The target is a phage gp6-like head-tail connector protein from Oscillospiraceae.

Target sequence: MDRTSELEKVYRQLPDITDDDKLIVNDLYDDCYNIALEKSNRKTGQETSALLAIIRGTTIAAYNKRGDEGMTGSTTGGQSFSYQDLEDQLTKRILGANLRVYRL

Starting minibinder sequence: SIALRLGEQMVQIEDYIKQNPHSPDLAATVERMLAEAERTYRELSAEDREMFRANFELFKRLVHAKLARLAAQ

Modelled complex:
Amino acid sequence: MDRTSELEKVYRQLPDITDDDKLIVNDLYDDCYNIALEKSNRKTGQETSALLAIIRGTTIAAYNKRGDEGMTGSTTGGQSFSYQDLEDQLTKRILGANLRVYRL
Amino acid sequence: SIALRLGEQMVQIEDYIKQNPHSPDLAATVERMLAEAERTYRELSAEDREMFRANFELFKRLVHAKLARLAAQ
Repeated sequence: MDRTSELEKVYRQLPDITDDDKLIVNDLYDDCYNIALEKSNRKTGQETSALLAIIRGTTIAAYNKRGDEGMTGSTTGGQSFSYQDLEDQLTKRILGANLRVYRL
Repeated sequence: SIALRLGEQMVQIEDYIKQNPHSPDLAATVERMLAEAERTYRELSAEDREMFRANFELFKRLVHAKLARLAAQ
């Protein structure tokens, strides 16, 4: 997986994003990536295109949800969308797409 | 959340089998853990149950196949 390439794909779907807001997207992406590997029982390098699409889509949804809440000024804390919310969404999407590796 | 708890229960079942492959109580313990996971699955919304149905059915089949392989050893 090429992180820079994946982030560029995310930015293209957020055409009005500022350089400062890219930092927020980067943090969300890194959280989603790490959670997705954990919830799919995979290691770095075992990503599939389907899993990467889920990671990017969840990142975009989380970023847009922050904007939809109508927040103004600094939102540095990221208080409107928790790490557990990311875990919940990624778990549902990964289990629903049957992307978890089972080691039995 | 309920979905998160189901995922954790599946991990616990995998780990228990890996760590206890020769336990005389393996099958009984794993069946009890599967029953708990089944109850969690039934607590999901109708939408989430349908979304997870194929995955959870596959997981149960893989668990039972593993137990059968270990019992034959």

All structures and effects on binding described here are computed, not measured.

The first candidate makes the substitutions Asn55Asp/Val63Ile in the binder's third helix. Asn55 hydrogen-bonds to target Tyr102 and the Leu95 backbone and rests against Asn98, while binder Val63 touches target Leu104. The pair is predicted to destabilize the complex, so the starting sequence remains the working design. Ile63 still meets Leu104, but Asp55 loses the backbone bond, probably because a carboxylate cannot donate hydrogen to a carbonyl.

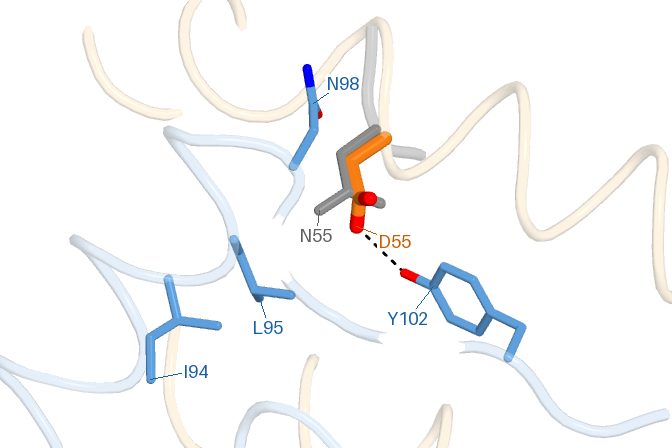
Asn55Asp, with the old side chain gray, the new one orange, and target Leu95, Asn98 and Tyr102 blue. These views use one predicted model apiece and draw its polar contacts as dashes; the text counts only contacts that most of the models share.

Phe59Gln, on the same helix, replaces a ring lying against target Tyr102 and Leu104. This candidate is a much poorer predicted binder, with no reliable bound arrangement. A polar amide is presumably a poor cover for that hydrophobic patch.

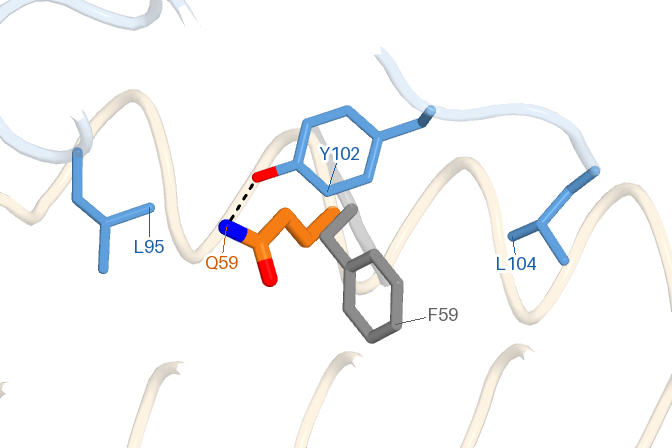
Phe59Gln beside target Leu95, Tyr102 and Leu104.

At the binder's amino terminus, Ser1Asn alters a residue hydrogen-bonded to target Asp88. The substitution is predicted to destabilize the complex. The binder's placement becomes uncertain, so no new contacts explain the result, though serine's short reach may suit this bond.

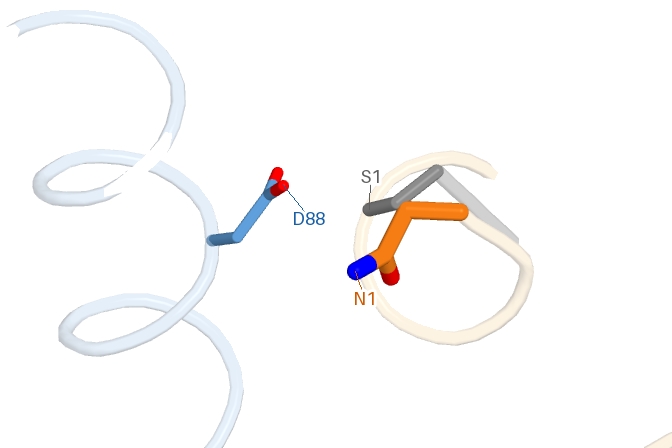
Ser1Asn next to target Asp88.

Leu4Lys changes a first-helix residue that only grazes target Lys39, Gln84, Glu87, Asp88 and Thr91. The result is a poorer predicted binder, although Lys4 forms a salt bridge with Glu87 and binder Asn55 gains a hydrogen bond to target Asn98. The cost of desolvating a charge, or of placing it near Lys39, may outweigh those gains.

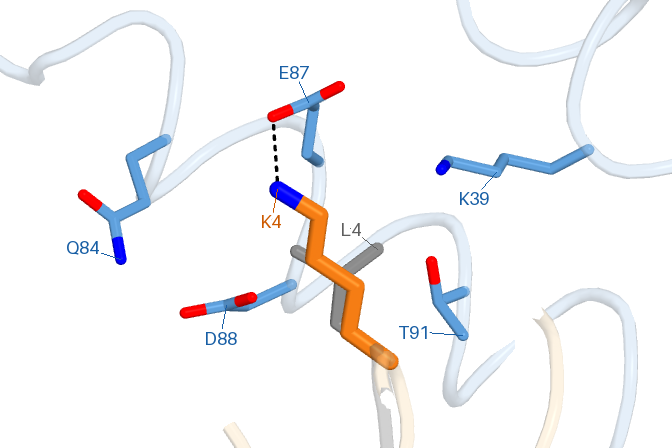
Leu4Lys among target Lys39, Glu87, Asp88 and Thr91.

Further along the first helix, Glu14Met replaces a residue that forms a salt bridge with target Arg100 and lies against Tyr102 and Leu104. It is predicted to destabilize the complex severely, and no dependable pose emerges. Methionine offers similar length without the charge, suggesting that the ion pair matters.

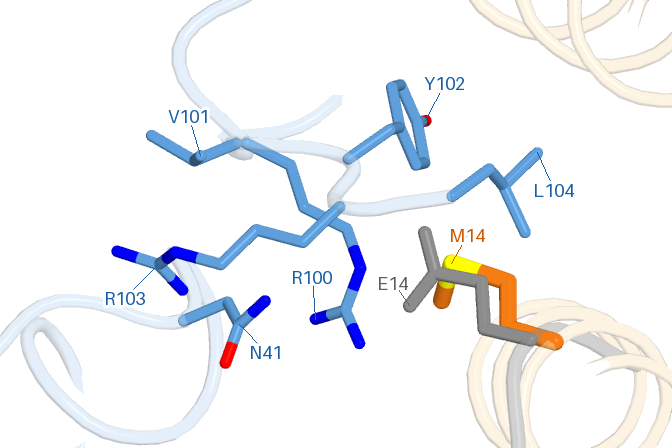
Glu14Met with target Arg100, Tyr102, Arg103 and Leu104.

Met51Leu alters the third-helix side chain resting on target Gly96. Predicted binding is essentially unchanged, and the working design keeps methionine. Leucine touches the same glycine, apparently serving about as well.

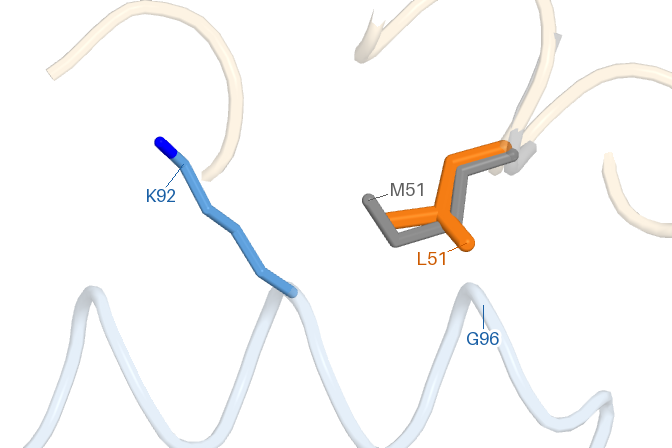
Met51Leu near target Lys92 and Gly96.

Gly7Asp/Ala54Lys changes positions in the first and third helices that make no consistent contact with the target. This candidate is a better predicted binder and becomes the working design. Asp7 forms salt bridges with target Lys39 and Arg100 and touches Thr91, against which binder Leu4 also settles. Lys54 remains unengaged, so an acid reaching the target's basic residues is the likelier cause, although neither substitution is tested alone.

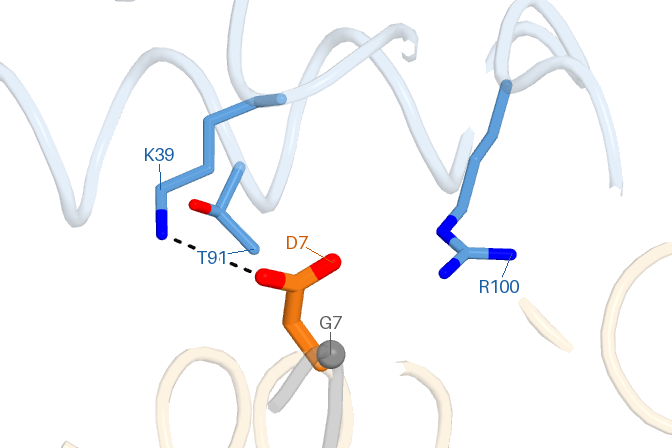
Gly7Asp with target Lys39, Thr91 and Arg100.

In Leu4Met/Val63Pro, the outgoing leucine lies against target Glu87, Asp88 and Thr91, and the valine against target Leu104. Together the substitutions are predicted to stabilize the complex, and both are carried forward. The new residues keep the same partners, while binder Met10 and Glu14 gain contact with target Tyr102, and binder Ile17 with Leu104. Some contacts are lost, including that of binder Leu58 with Tyr102. Flexible methionine or helix-bending proline may let the first helix sit closer, but their contributions cannot be separated.

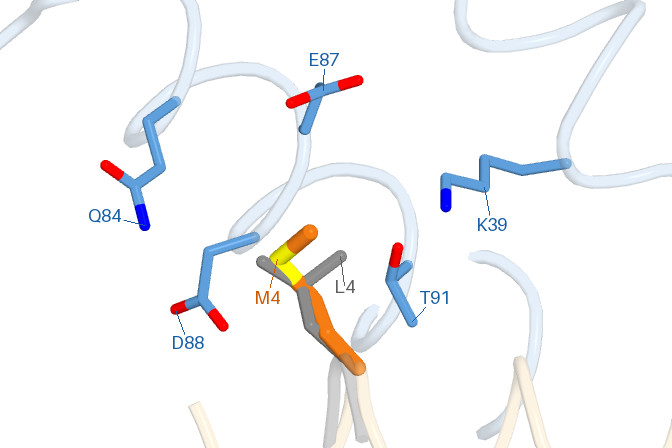
Leu4Met beside target Glu87, Asp88 and Thr91.

Glu14Gln/Lys66Tyr replaces the glutamate paired with target Arg100, now also hydrogen-bonded to the Arg103 backbone, and a third-helix lysine touching target Leu104. A far poorer predicted binder results, and it cannot be placed with confidence. Loss of the negative charge would fit the Glu14Met result, though the tyrosine may contribute.

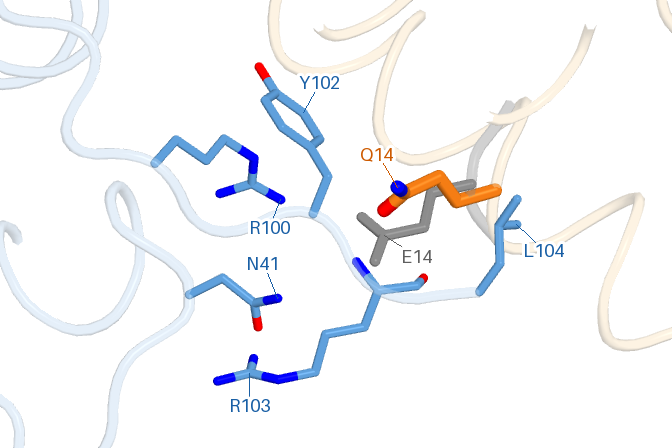
Glu14Gln near target Arg100, Tyr102, Arg103 and Leu104.

Asn55Asp now appears alone, at a residue that touches target Leu95 and hydrogen-bonds to Asn98. It is predicted to destabilize the complex. Asp55 gives up both partners and bonds to target Tyr102 instead. As in the first candidate, the site seems to prefer a neutral amide that can both donate and accept hydrogen bonds.

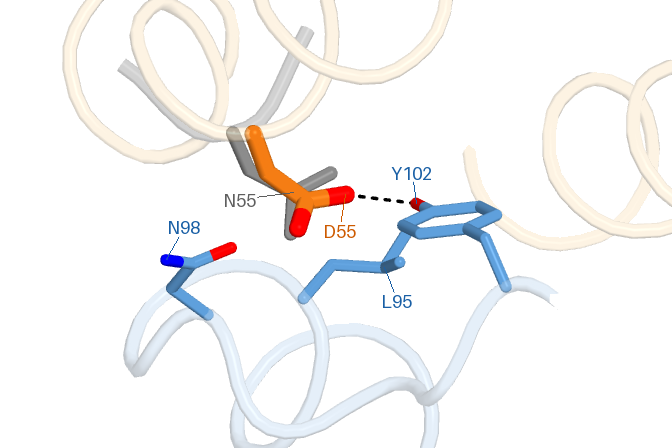
Asn55Asp with target Leu95, Asn98 and Tyr102.

Lys18Trp/Phe52Trp changes a first-helix lysine that brushes target Arg103 and Leu104, and a third-helix ring seated on target Lys92, Leu95 and Gly96. The candidate is a much poorer predicted binder. Yet Trp18 and Trp52 hydrogen-bond to the backbones of Arg103 and Lys92, respectively, and binder Glu14 and Asp15 gain salt bridges with Arg103. The bulky rings may disturb the surrounding fit, since Glu14 leaves target Tyr102 and binder Asn55 loses its bond to target Asn98.

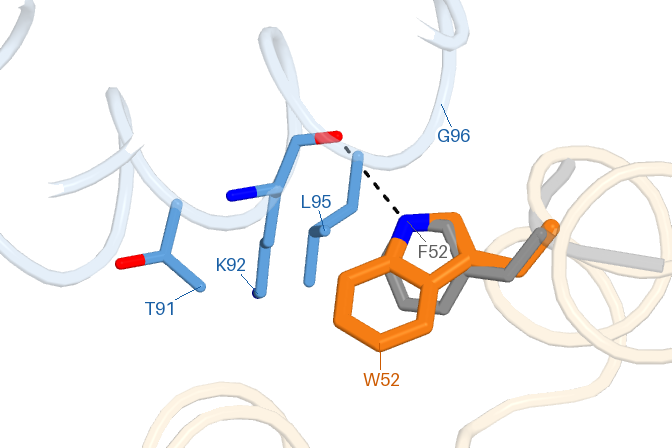
Phe52Trp beside target Lys92, Leu95 and Gly96.

Glu14Asp shortens the side chain that engages target Arg100, Tyr102, Leu104 and the Arg103 backbone, while preserving its charge. The substitution is predicted to destabilize the complex greatly, leaving no trustworthy pose. Charge alone appears insufficient: glutamate's extra methylene is probably needed to reach these partners together.

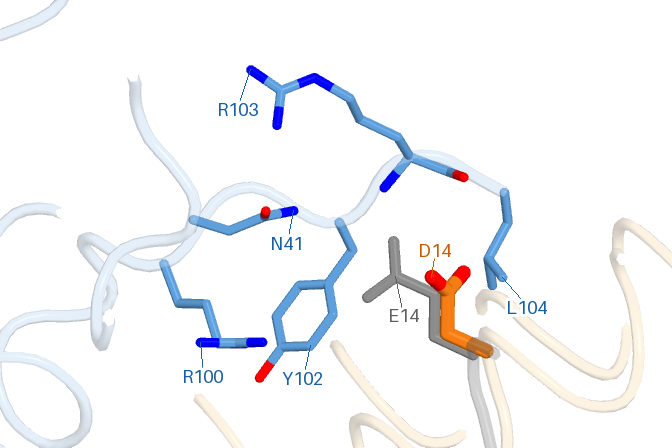
Glu14Asp among target Arg100, Tyr102, Arg103 and Leu104.

Phe52Leu exchanges the ring on target Lys92, Leu95 and Gly96 for an aliphatic side chain. This gives a better predicted binder, which becomes the working design. Leu52 keeps Lys92 and Leu95; binder Asp48 and Met51 now lean on Lys92, and binder Met10 moves from target Tyr102 to Leu95. A smaller hydrophobe may let its neighbors approach the target helix, consistent with the result for the tryptophan pair.

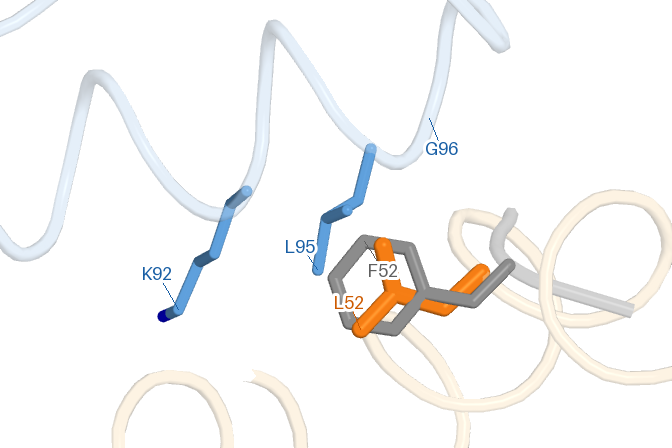
Phe52Leu with target Lys92, Leu95 and Gly96.

Leu62Glu puts an acid where the third helix meets target Tyr102. The change is predicted to destabilize the complex. Glu62 still touches the ring, and binder Lys66 gains contact with target Leu104, but a carboxylate probably pays to shed water against this largely nonpolar surface.

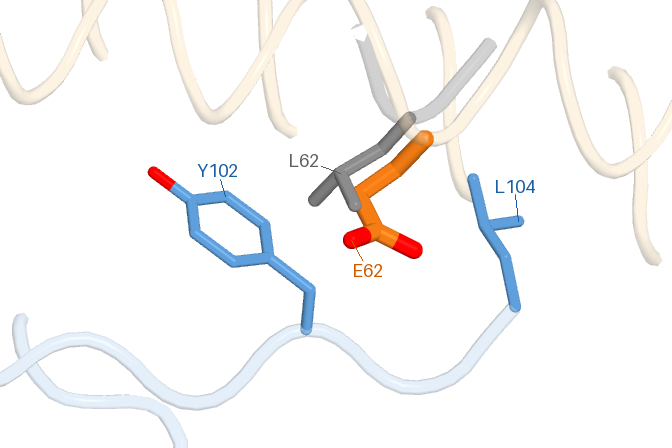
Leu62Glu near target Tyr102 and Leu104.

Met4His/Lys66Val replaces the methionine lying across target Glu87, Asp88 and Thr91, and a lysine at the fringe of target Leu104. The candidate is a poorer predicted binder. His4 trades that packing for a hydrogen bond to target Lys39. Val66 reaches Leu104, but binder Pro63 loses contact with it and binder Arg69 loses a bond to its backbone. Either exchange could be responsible.

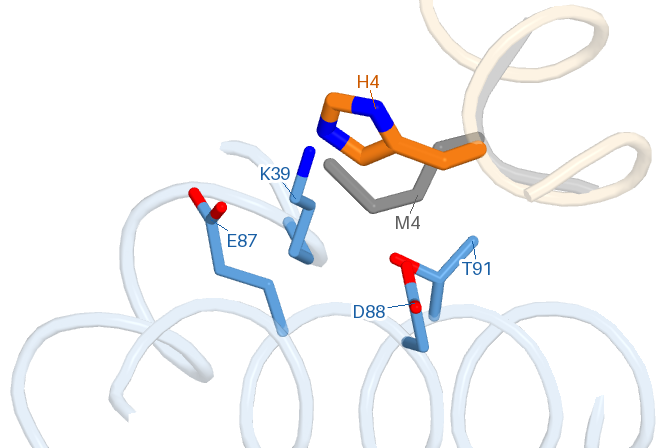
Met4His among target Lys39, Glu87, Asp88 and Thr91.

Leu62Asp returns to the leucine resting on target Tyr102. It is predicted to destabilize the complex strongly. Asp62 touches target Leu104 instead of the ring, and binder Arg69 loses its backbone bond. Aspartate likely carries glutamate's desolvation cost without the length to preserve the tyrosine contact.

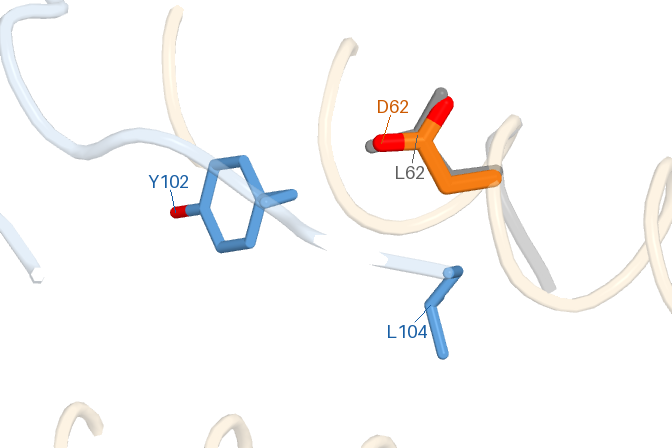
Leu62Asp beside target Tyr102 and Leu104.

Glu14Gly/Leu52Gln changes both the partner of target Arg100 and the leucine against target Lys92 and Leu95. This is a far poorer predicted binder, with no well-defined docking. Removing the glutamate could suffice, given the other results at that position, though glycine's low helix propensity and glutamine's polarity may add to the loss.

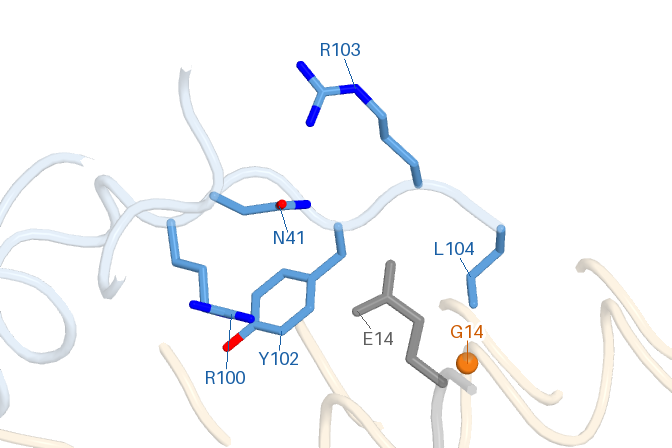
Glu14Gly with target Arg100, Tyr102, Arg103 and Leu104.

Met51Gln alters a side chain that now rests on target Lys92. The candidate is neither a better nor a poorer predicted binder to any clear degree, and methionine stays. Gln51 keeps the contact, suggesting, with Met51Leu, that this position tolerates varied side chains of similar size.

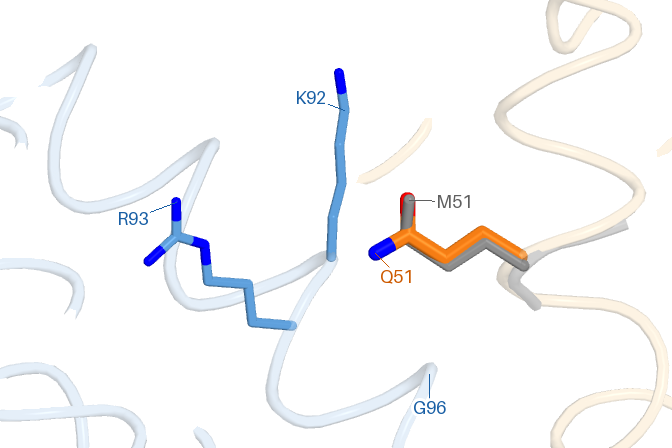
Met51Gln near target Lys92, Arg93 and Gly96.

The best design overall carries Leu4Met/Gly7Asp/Phe52Leu/Ala54Lys/Val63Pro. It is a far better predicted binder than the starting sequence, with a confidently modelled interface.

Final sequence: SIAMRLDEQMVQIEDYIKQNPHSPDLAATVERMLAEAERTYRELSAEDREMLRKNFELFKRLPHAKLARLAAQ

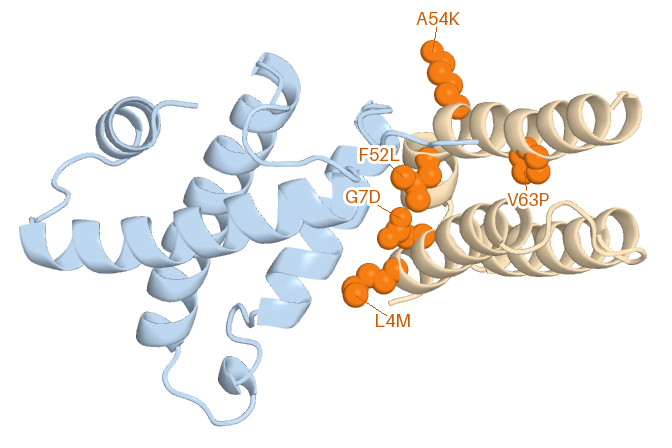
The final complex, with the target pale blue, the binder pale orange and side chains that differ from the start as orange spheres.

Against this target, the predictions favor a binder that presents acids from its first helix and hydrophobic side chains from its third. Binder position 14 calls for glutamate, with both the charge and the length to pair with target Arg100 and reach the Arg103 backbone. Aspartate at position 7, facing target Lys39, and methionine at position 4, across Glu87, Asp88 and Thr91, also appear favorable, as does proline at position 63 against Leu104, though each arrives with a second substitution.

On the third helix, the predictions favor Phe59 and Leu62 over target Tyr102, leucine rather than an aromatic ring at position 52 against target Lys92 and Leu95, and a neutral amide at position 55. Serine is preferred to asparagine at position 1, while position 51 is permissive. The changes to avoid are shortening or neutralizing Glu14, making position 59 polar, and placing acids at 55 or 62 or lysine at 4. A new salt bridge or hydrogen bond does not by itself make a better predicted binder, particularly when existing packing is lost.